# An antibody Fv against *Burkholderia lata* acylphosphatase

The starting design is an antibody Fv with no settled position on its target, acylphosphatase from *Burkholderia lata*. Every structure and binding outcome here comes from computational prediction, and none from measurement.

Target: MSRNELDERIETYYVRVRGVVQGVGFRHATVREAHALKLRGWVANLEDGTVEAMIQGSGAQIDRMLAWLRHGPPAARVTEVTFEERQTERRFERFQQQ

Starting design: VH: QVQLQESGPGLVKPSETLSLTCTVSGFSITLQDWHWVRQAPGKGLEWLGVIGLRGRAYYNTPFTSRLTISVDTSKNQFSLKLSSVTAADTAVYYCARYREPNGFHWGQGTLVTVSS VL: EIVLTQSPDFQSVTPKEKVTITCRASQSVGSRLHWYQQKPDQSPKLLIKHASTLQSGIPSRFSGSGSGTDFTLTINSLEAEDAATYYCQQEYGFRFTFGQGTKLEIK

In silico complex, binder last:
């Protein structure tokens, strides 16, 4: 696969963010960043205090989002970001807070 | 604190490969995106490319055929190779970390001269 | 490709004057535009992030404004230490670009 073909492929990743990440504007900021990066998917809080997201877009867009999630908005304190590729034919049409 | 240091030969002959390494200290290289930017003498800044957390590299369009960015996690380093250089590739080369809240955090830069 | 065009390319200014530098993007970048200062033999330093957010340690005489395609960096009362080249940079596209630069010199 050529260098440019990897840039054009649509990928989907499930992401989990741990730390002080709820109640700090994290989901709102994630939506804004996803829109700026033209990513699709969603972000949500989990009952265990973590944030989960599904992010879909080009490899370059995904790499930028993963780097952003390591820090989040100013009030957040991120301790861990984990991610796993999902094989799916579903295509999200927007990025939404859930 | 995170420190970035470029290293490599300062003189490269035309048609050969320019090769630079950036050594990162104070932060694990596997946790961020790492960039190369250059600046020809008297000219503006030119973004070359990036290598991301998953180890994939993405290049500025004019460089897609000549540029390779790679990472060596065991040495906490990332590298640039630019093939088939000409005098137009003479520049100060910066390695950099980009973080959305802070922008670029640059190394000191290293001048590479392409000359016979 | 998102092209950033700065104006002016060069300006010679008197201390304490107000200086305005503009950056125009070839397509909208929202607020994802940043300003850097570069002094001779130094790496660039971030001044303003996201069009208008002044970075820690940067004097309050610097300010930024704009959104979409038209952006302005303002130095309200120029000091001698502000002689430098200024660049705008966008991160809206996944391939970053810089403006061509604006060089300020002191009369």
């Amino acid at each position: 696969m050529s260098r440019n073909e990897l840039d054009e492929r649509i990928e989907t990743y499930y992401v989990r963010v741990r730390g002080v990440v709820q109640g700090v504007g994290f989901r709102h900021a994630t939506v804004r960043e996803a829109h700026a990066l033209k990513l699709r998917g969603w972000v949500a809080n989990l009952e265990d205090g973590t944030v989960e997201a599904m992010i879909q877009g080009s490899g370059a867009q995904i790499d930028r989002m993963l780097a952003w999630l390591r820090h989040g908005p100013p009030a957040a304190r991120v301790t861990e970001v984990t991610f796993e590729e999902r094989q799916t034919e579903r295509r999200f049409e927007r990025f939404q807070q859930q | 604190q995170v420190q970035l240091q470029e290293s490599g030969p300062g003189l490269v002959k035309p048609s050969e490969t320019l090769s630079l390494t950036c050594t990162v200290s104070g932060f694990s290289i596997t946790l961020q995106d790492w960039h190369w930017v250059r600046q020809a003498p008297g000219k503006g800044l030119e973004w070359l490319g990036v290598i991301g957390l998953r180890g994939r590299a993405y290049y500025n369009t004019p460089f897609t055929s000549r540029l390779t960015i790679s990472v060596d996690t065991s040495k906490n380093q990332f590298s640039l190779k630019l093939s088939s250089v000409t005098a137009a590739d003479t520049a100060v080369y910066y390695c950099a970390r980009y973080r959305e809240p802070n922008g670029f955090h640059w190394g000191q830069g290293t001048l590479v001269t392409v000359s016979s | 490709e998102i092209v950033l065009t700065q104006s002016p390319d060069f300006q010679s200014v008197t201390p304490k004057e107000k200086v305005t530098i503009t950056c125009r993007a070839s397509q909208s970048v929202g607020s994802r535009l940043h300003w850097y200062q570069q002094k001779p033999d130094q790496s660039p330093k971030l001044l303003i992030k996201h069009a208008s957010t002044l970075q820690s340690g940067i004097p309050s005489r610097f300010s930024g404004s704009g959104s979409g395609t038209d952006f302005t960096l303002t130095i309200n009362s120029l000091e001698a230490e502000d002689a430098a080249t200024y660049y705008c940079q966008q991160e809206y596209g996944f391939r970053f670009t810089f403006g061509q630069g604006t060089k300020l010199e002191i009369k």

Binder residues carry a VH or VL prefix, and all others belong to the target. Numbering is sequential along each chain, without an antibody scheme. Each trial modifies the incumbent, the best design so far.

## CDR-H2 and its companion loops

Q: Trial 1 is VH R56K, at a CDR-H2 arginine with no defined partner. How does it compare with the incumbent?

A: It probably underperforms, so the starting design stays. Lysine keeps the charge but offers fewer ways to hydrogen-bond. Neither design docks reliably, so contacts cannot explain the result.

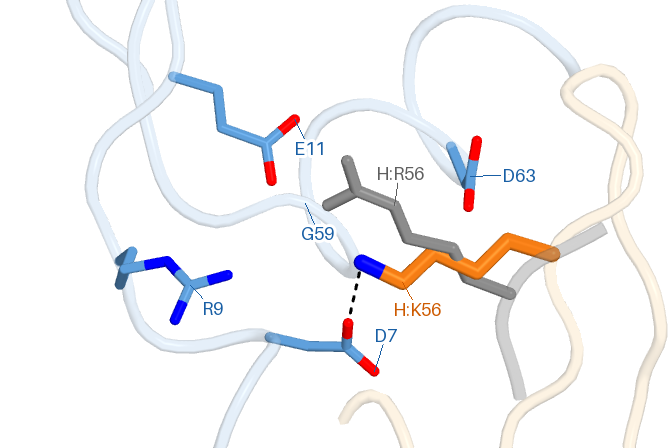
VH R56K near target D7, R9, E11, G59 and D63, with the old side chain gray, the new one orange and target residues blue. In every panel, a dashed line is a polar contact in that particular model; the description keeps to bonds found in a majority of the models.

Q: Trial 2 combines VH Q32D with VL R32Y/R95L, all at sites without established contacts. Is it a gain, a loss or neutral for binding?

A: Roughly neutral, as predicted, and it is not kept. Adding an acid and removing two arginines makes the loops less positive, but their placement remains uncertain.

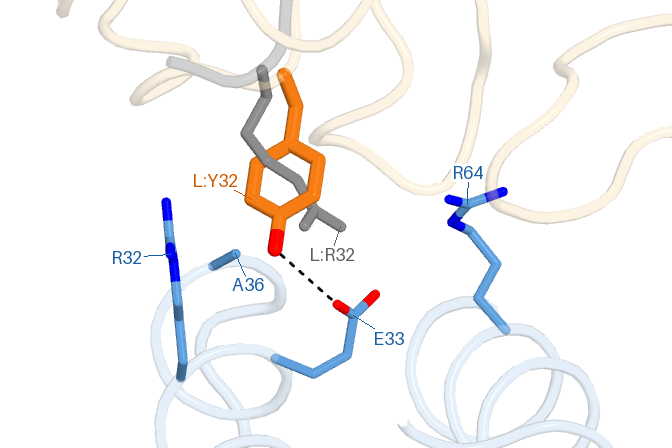
VL R32Y beside target R32, E33, A36 and R64.

Q: Trial 3, VH R54N/Y58V/E100V, shrinks side chains in CDR-H2 and CDR-H3 whose partners are unknown. Better, worse or a tie?

A: Worse in the prediction, and it is set aside. The variant gives up two charged groups and an aromatic ring, but no dependable complex shows which change matters.

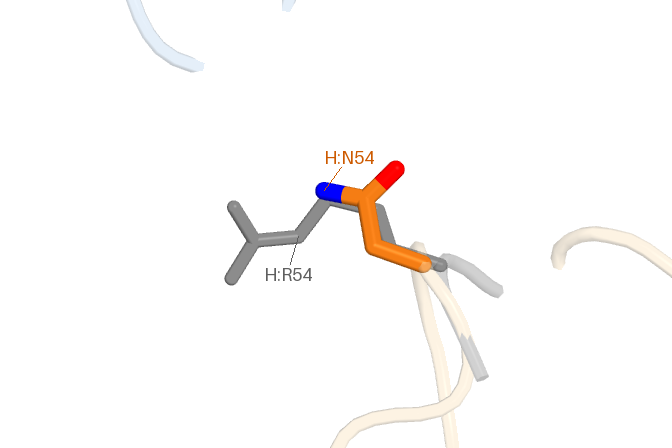
VH R54N, with the old binder overlaid on the new pose and no target residue near enough to draw.

Q: Trial 4, VH L53K/R56H/Y58H, puts a lysine and two histidines into CDR-H2, a loop with no assigned contacts. Stronger binder, weaker binder or no change?

A: A weaker binder is expected, so the incumbent stands. The Fv still has no clear position, which leaves the cause open.

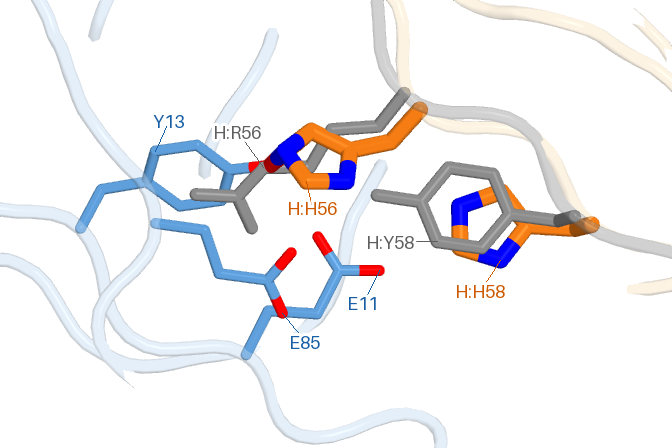
VH R56H/Y58H near target E11, Y13 and E85, with the old binder overlaid on the new pose.

## CDR-H3, CDR-H1 and their neighbors

Q: Trial 5 is VH E100H, replacing a CDR-H3 acid with no known partner. Does it strengthen, weaken or preserve binding?

A: It weakens binding, by this estimate, and is dropped. Docking remains unresolved. Simply removing this negative charge is apparently not enough.

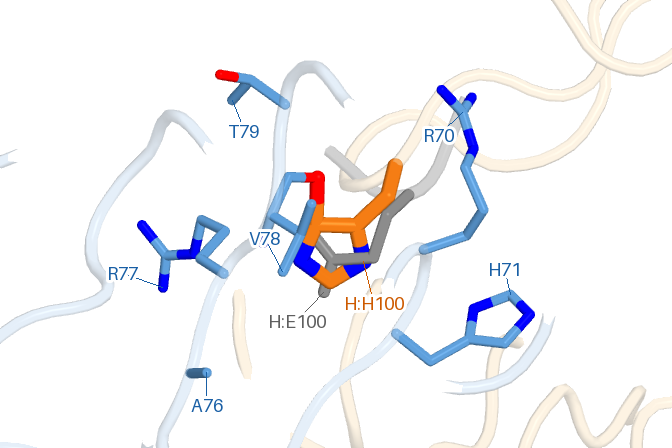
VH E100H near target R70, H71 and A76 to T79, with the old binder overlaid on the new pose.

Q: Trial 6 joins VH D33L/E100N to VL R32Q, neutralizing three residues that lack defined contacts. How does it fare against the incumbent?

A: It probably outperforms it and becomes the new incumbent. The Fv now has a well-defined modelled position. VH L33 rests against D63, R64 and A67 on a target helix, while VH N100 grazes E33 and VL Q32 just reaches A36.

Leucine plausibly suits the small, nonpolar A67 and avoids placing an acid beside D63, though no substitution can take the credit alone.

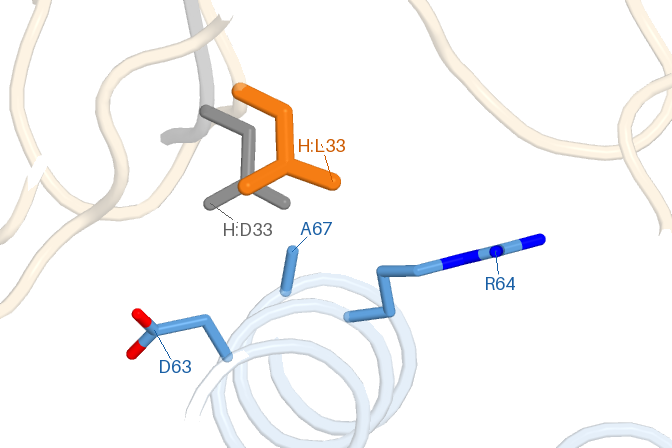
VH D33L beside target D63, R64 and A67.

Q: Trial 7 is VH R56Y/Y59D with VL F94M. In the incumbent, VH R56 forms a salt bridge with target E11, VH Y59 lies against R3, and VL F94 contacts D7 and A60. Gain, loss or neutral?

A: A large predicted loss, so it is discarded. The Fv no longer docks clearly. Removing a charge pair together with the aromatic contacts at the other two sites probably leaves too little to orient it.

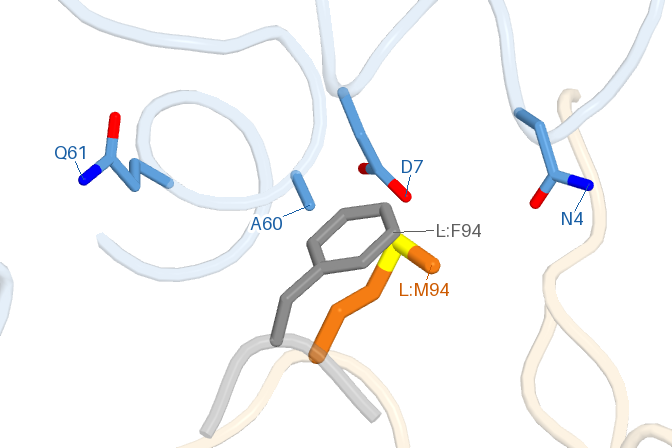
VL F94M near target N4, D7, A60 and Q61.

Q: Trial 8 pairs VH L33P/N100E with VL G93Y. VH L33 covers target D63, R64 and A67, VH N100 brushes E33, and the VL G93 backbone hydrogen-bonds to R64. Better, worse or a tie?

A: About a tie, as computed, and the incumbent stays. VH P33 touches only A67. VH E100 forms a salt bridge with R64 and a hydrogen bond to W68, but sits near the like-charged E33. VL Y93 meets L37 and hydrogen-bonds to K38.

Among other shifts, VL E91 gains a salt bridge to R64 and VH Q32 loses its bond to H71. The gains and costs may cancel.

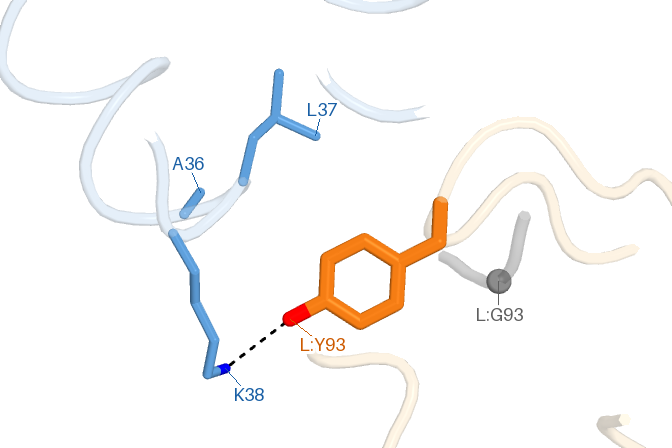
VL G93Y beside target A36, L37 and K38, with the old binder overlaid on the new pose.

Q: Trial 9 combines VH Q32D, where glutamine hydrogen-bonds to target H71, with VL Q32R, where glutamine grazes A36. Stronger binder, weaker binder or no change?

A: A stronger predicted binder, and both substitutions carry forward. VH D32 keeps the H71 bond. The restored VL R32 lies against A36 and forms a salt bridge with E33, although it approaches the positive R64. VL E91 also pairs with R64.

The new salt bridges probably outweigh the repulsion. This also suggests that removing VL R32 is not what helps in trial 6.

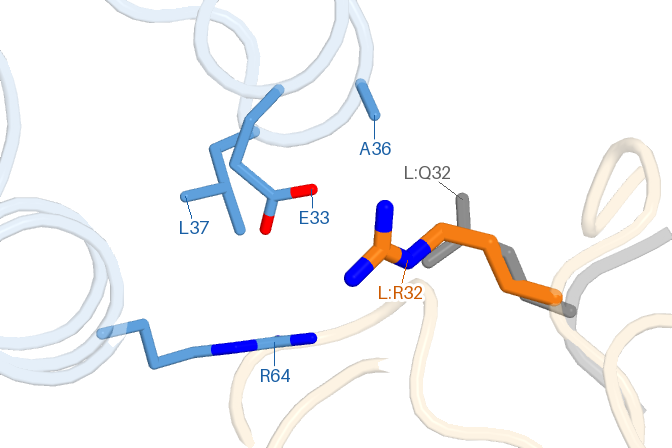
VL Q32R among target E33, A36, L37 and R64.

## CDR-H2 along the helix and strands

Q: Trial 10 is VH L53K, at a leucine lying against target L66 and A67. Is binding strengthened, weakened or preserved?

A: Weakened, by this estimate, so leucine stays. VH K53 reaches the same residues, but VH L33 loses its packing against D63, and VH Y58 its packing against G59 and D63. New contacts from VH R54 and VH Y59 apparently do not compensate. A charged side chain is probably a poor match for this nonpolar patch.

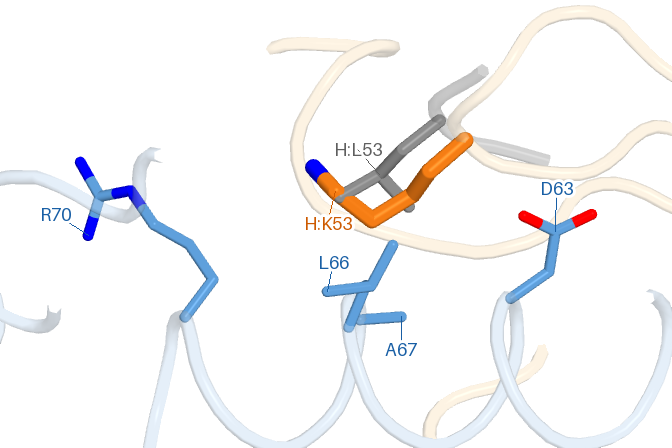
VH L53K beside target D63, L66, A67 and R70.

Q: Trial 11 is VH R56K/Y58K with VL R32F. VH R56 pairs with target E11, and VL R32 with E33. VH Y58 lies across D7, G59, A60 and D63, hydrogen-bonding to D63 and the G59 backbone. How does the variant compare?

A: It probably underperforms by a wide margin and is rejected. No reliable docking remains. Lysine cannot reproduce tyrosine's flat ring, and phenylalanine cannot form a salt bridge. VH R56K, unfavorable alone in trial 1, may also contribute.

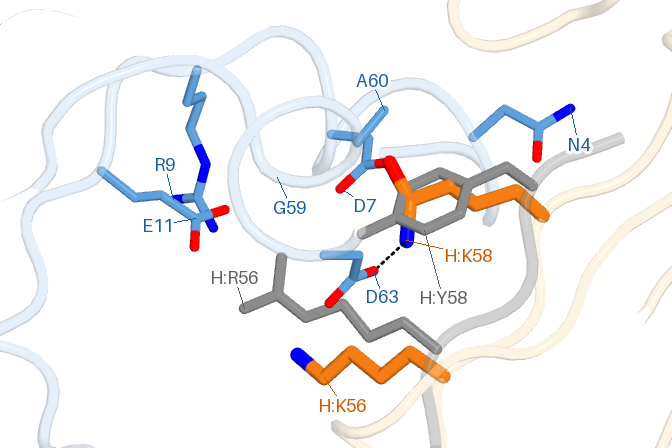
VH R56K/Y58K near target residues including D7, E11, G59, A60 and D63.

## CDR-L3 and the surface around target R64

Q: Trial 12 joins VH L33M to VL E91G/Y92D. VH L33 contacts target D63, R64 and A67. VL E91 holds R64 by a salt bridge and a backbone hydrogen bond, and VL Y92 touches and hydrogen-bonds to K38. Gain, loss or neutral?

A: A slight predicted gain, and all three are kept. VH M33 covers the same patch, VL G91 retains the backbone bond, and VL D92 only skims A36, K38 and R64. VH D32 loses its bond to H71.

Flexible methionine may fit the helix better, but the contacts do not readily explain the gain.

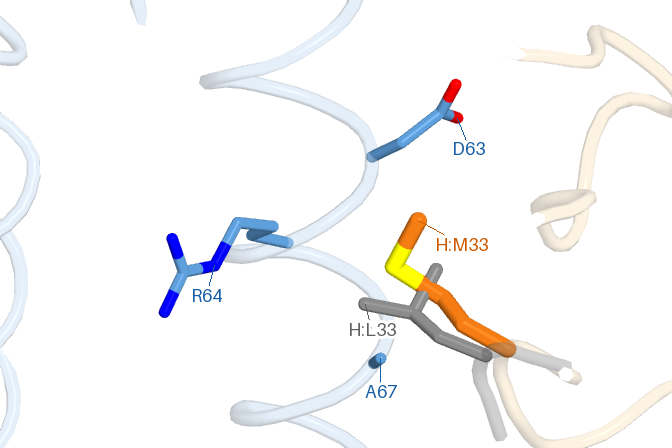
VH L33M against target D63, R64 and A67.

Q: Trial 13 is VL R95P, at an arginine with no lasting target contact. Better, worse or a tie?

A: Better in the prediction, making it the incumbent. Proline has no persistent contact either, but its neighbors change theirs. The backbone hydrogen bond to target R64 passes from VL G93 to VL D92, and VL F94 now leans on R64. Proline restricts the backbone and may hold the loop in a shape that suits this arginine.

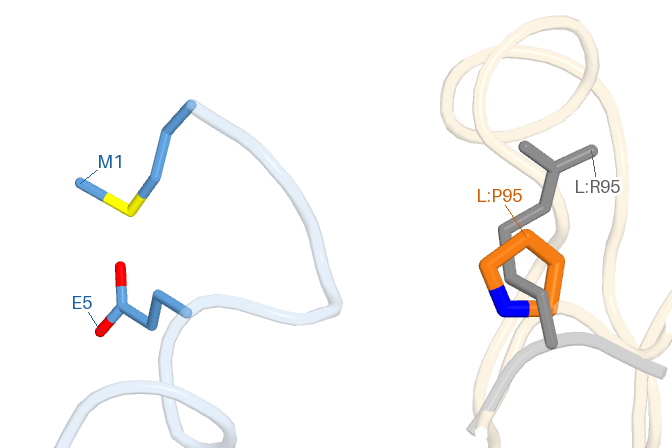
VL R95P with target M1 and E5.

Q: Trial 14 is VL F96K, replacing a ring that rests on target R64. Stronger binder, weaker binder or no change?

A: A much weaker binder is predicted, so phenylalanine stays. VL K96 places a positive charge beside R64, probably exchanging favorable aromatic packing for repulsion. VH T68 gains a bond to R3, but contacts from VH R54 to I62, VH Y58 to A60 and VH N100 to E33 are lost.

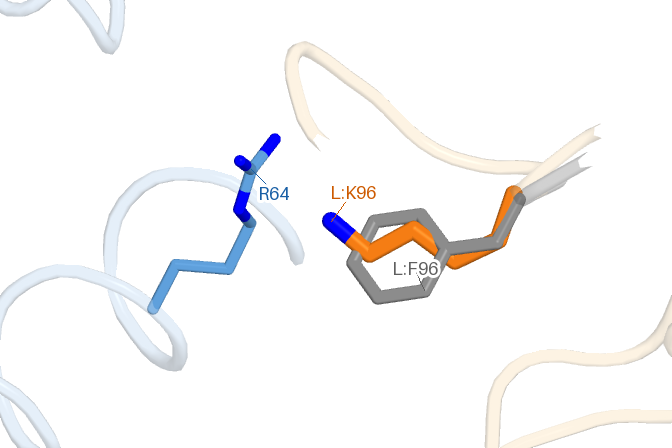
VL F96K next to target R64.

## The VH face of the interface

Q: Trial 15 is VH M33L/R54W/R56H. VH M33 covers target D63, R64 and A67, and VH R56 pairs with E11. VH R54 bridges E11 and D63, hydrogen-bonds to Y13 and the G59 backbone, and lies against Y13, I62, L66 and F83. Is binding strengthened, weakened or preserved?

A: Greatly weakened, by this estimate, and the incumbent holds. The Fv docks differently, with VH L33 at Q87 and T88, VH W54 at E89, and VH H56 at E5, L6 and E89.

Earlier incumbents accommodate VH L33, so losing the arginines that match the target's acids is the likelier cause.

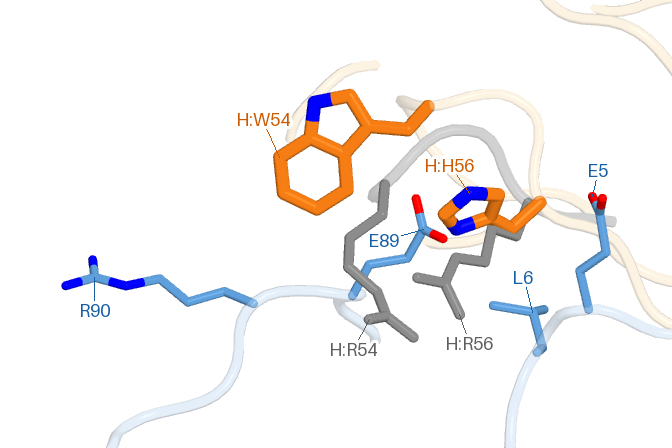
VH R54W/R56H near target E5, L6, E89 and R90, with the old binder overlaid on the new pose.

Q: Trial 16 is VH M33K/L53I. The methionine spans target D63, R64 and A67, and the leucine touches L66 and A67. How does this compare with the incumbent?

A: It probably falls far short and is not kept. VH K33 contacts R64 and A67 but not D63, while VH I53 keeps leucine's partners and adds F83. VH Y58 loses packing against G59, and VH N100 its bond to E33.

A lysine beside R64 is again the suspect, although isoleucine's effect is not isolated.

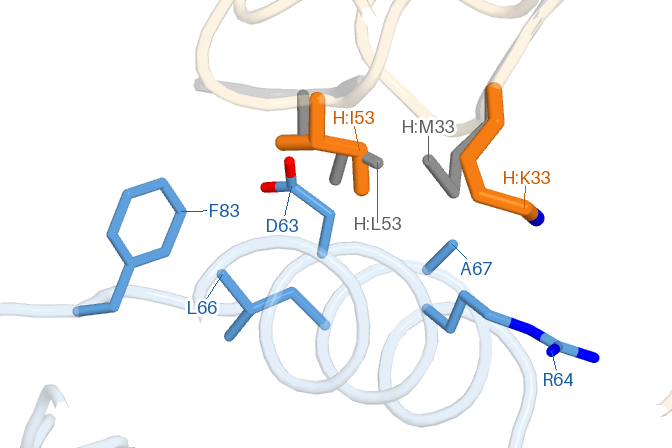
VH M33K/L53I beside target D63, R64, L66, A67 and F83.

Q: Trial 17 is VH M33P/R99T/N100E. VH M33 lies over target D63, R64 and A67, VH R99 rests on H71, and VH N100 hydrogen-bonds to E33 and R64. Gain, loss or neutral?

A: A predicted loss, leaving the incumbent in place. VH P33 reaches only A67, and VH T99 still meets H71. VH E100 pairs with R64 and touches W68, but makes no bond to E33.

Contacts elsewhere shift both ways. Reduced helix coverage and the missing E33 bond may matter, but the same proline and glutamate appear in trial 8's tie, so any cost seems to depend on context.

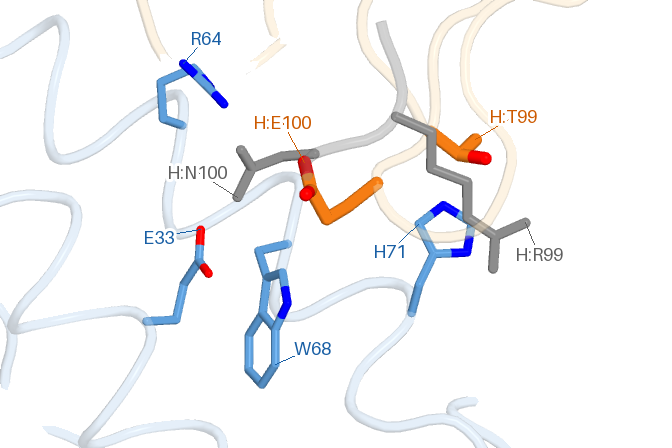
VH R99T/N100E near target E33, R64, W68 and H71.

## The whole interface

The best design overall comes from trial 13 and is predicted to bind far better than the start. It carries VH Q32D/D33M/E100N and VL E91G/Y92D/R95P.

Final design: VH: QVQLQESGPGLVKPSETLSLTCTVSGFSITLDMWHWVRQAPGKGLEWLGVIGLRGRAYYNTPFTSRLTISVDTSKNQFSLKLSSVTAADTAVYYCARYRNPNGFHWGQGTLVTVSS VL: EIVLTQSPDFQSVTPKEKVTITCRASQSVGSRLHWYQQKPDQSPKLLIKHASTLQSGIPSRFSGSGSGTDFTLTINSLEAEDAATYYCQQGDGFPFTFGQGTKLEIK

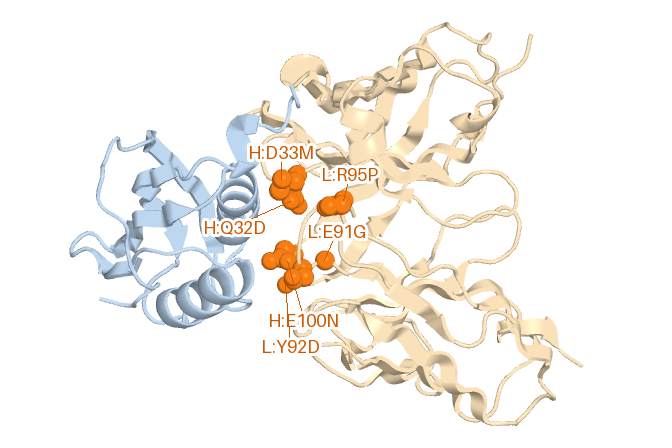
The final complex, with the target pale blue, the binder pale orange and side chains that differ from the start as orange spheres.

The predictions favor a binder that covers the target helix from G59 to H71 and matches the charges around it. Nonpolar side chains suit the center: methionine or leucine at VH 33, and leucine at VH 53. In CDR-H2, the favored residues are VH R54 and VH R56 for the acidic patch at target E11 and D63, and VH Y58 for packing and hydrogen bonds at G59, A60 and D63.

Around target R64, the preferred arrangement uses the rings of VL F94 and VL F96 and backbone bonds from VL G91 and VL D92, with VL P95 probably shaping the loop. The neutral amide of VH N100 bonds to both E33 and R64. At the edge, VL R32 pairs with E33 and VL D92 with K38.

The predictions disfavor lysine at VL 96 or VH 53, and probably at VH 33, where it meets either target R64 or a nonpolar surface. They also argue against stripping CDR-H2 of its arginines or VH Y58, though most of that evidence comes from combined substitutions.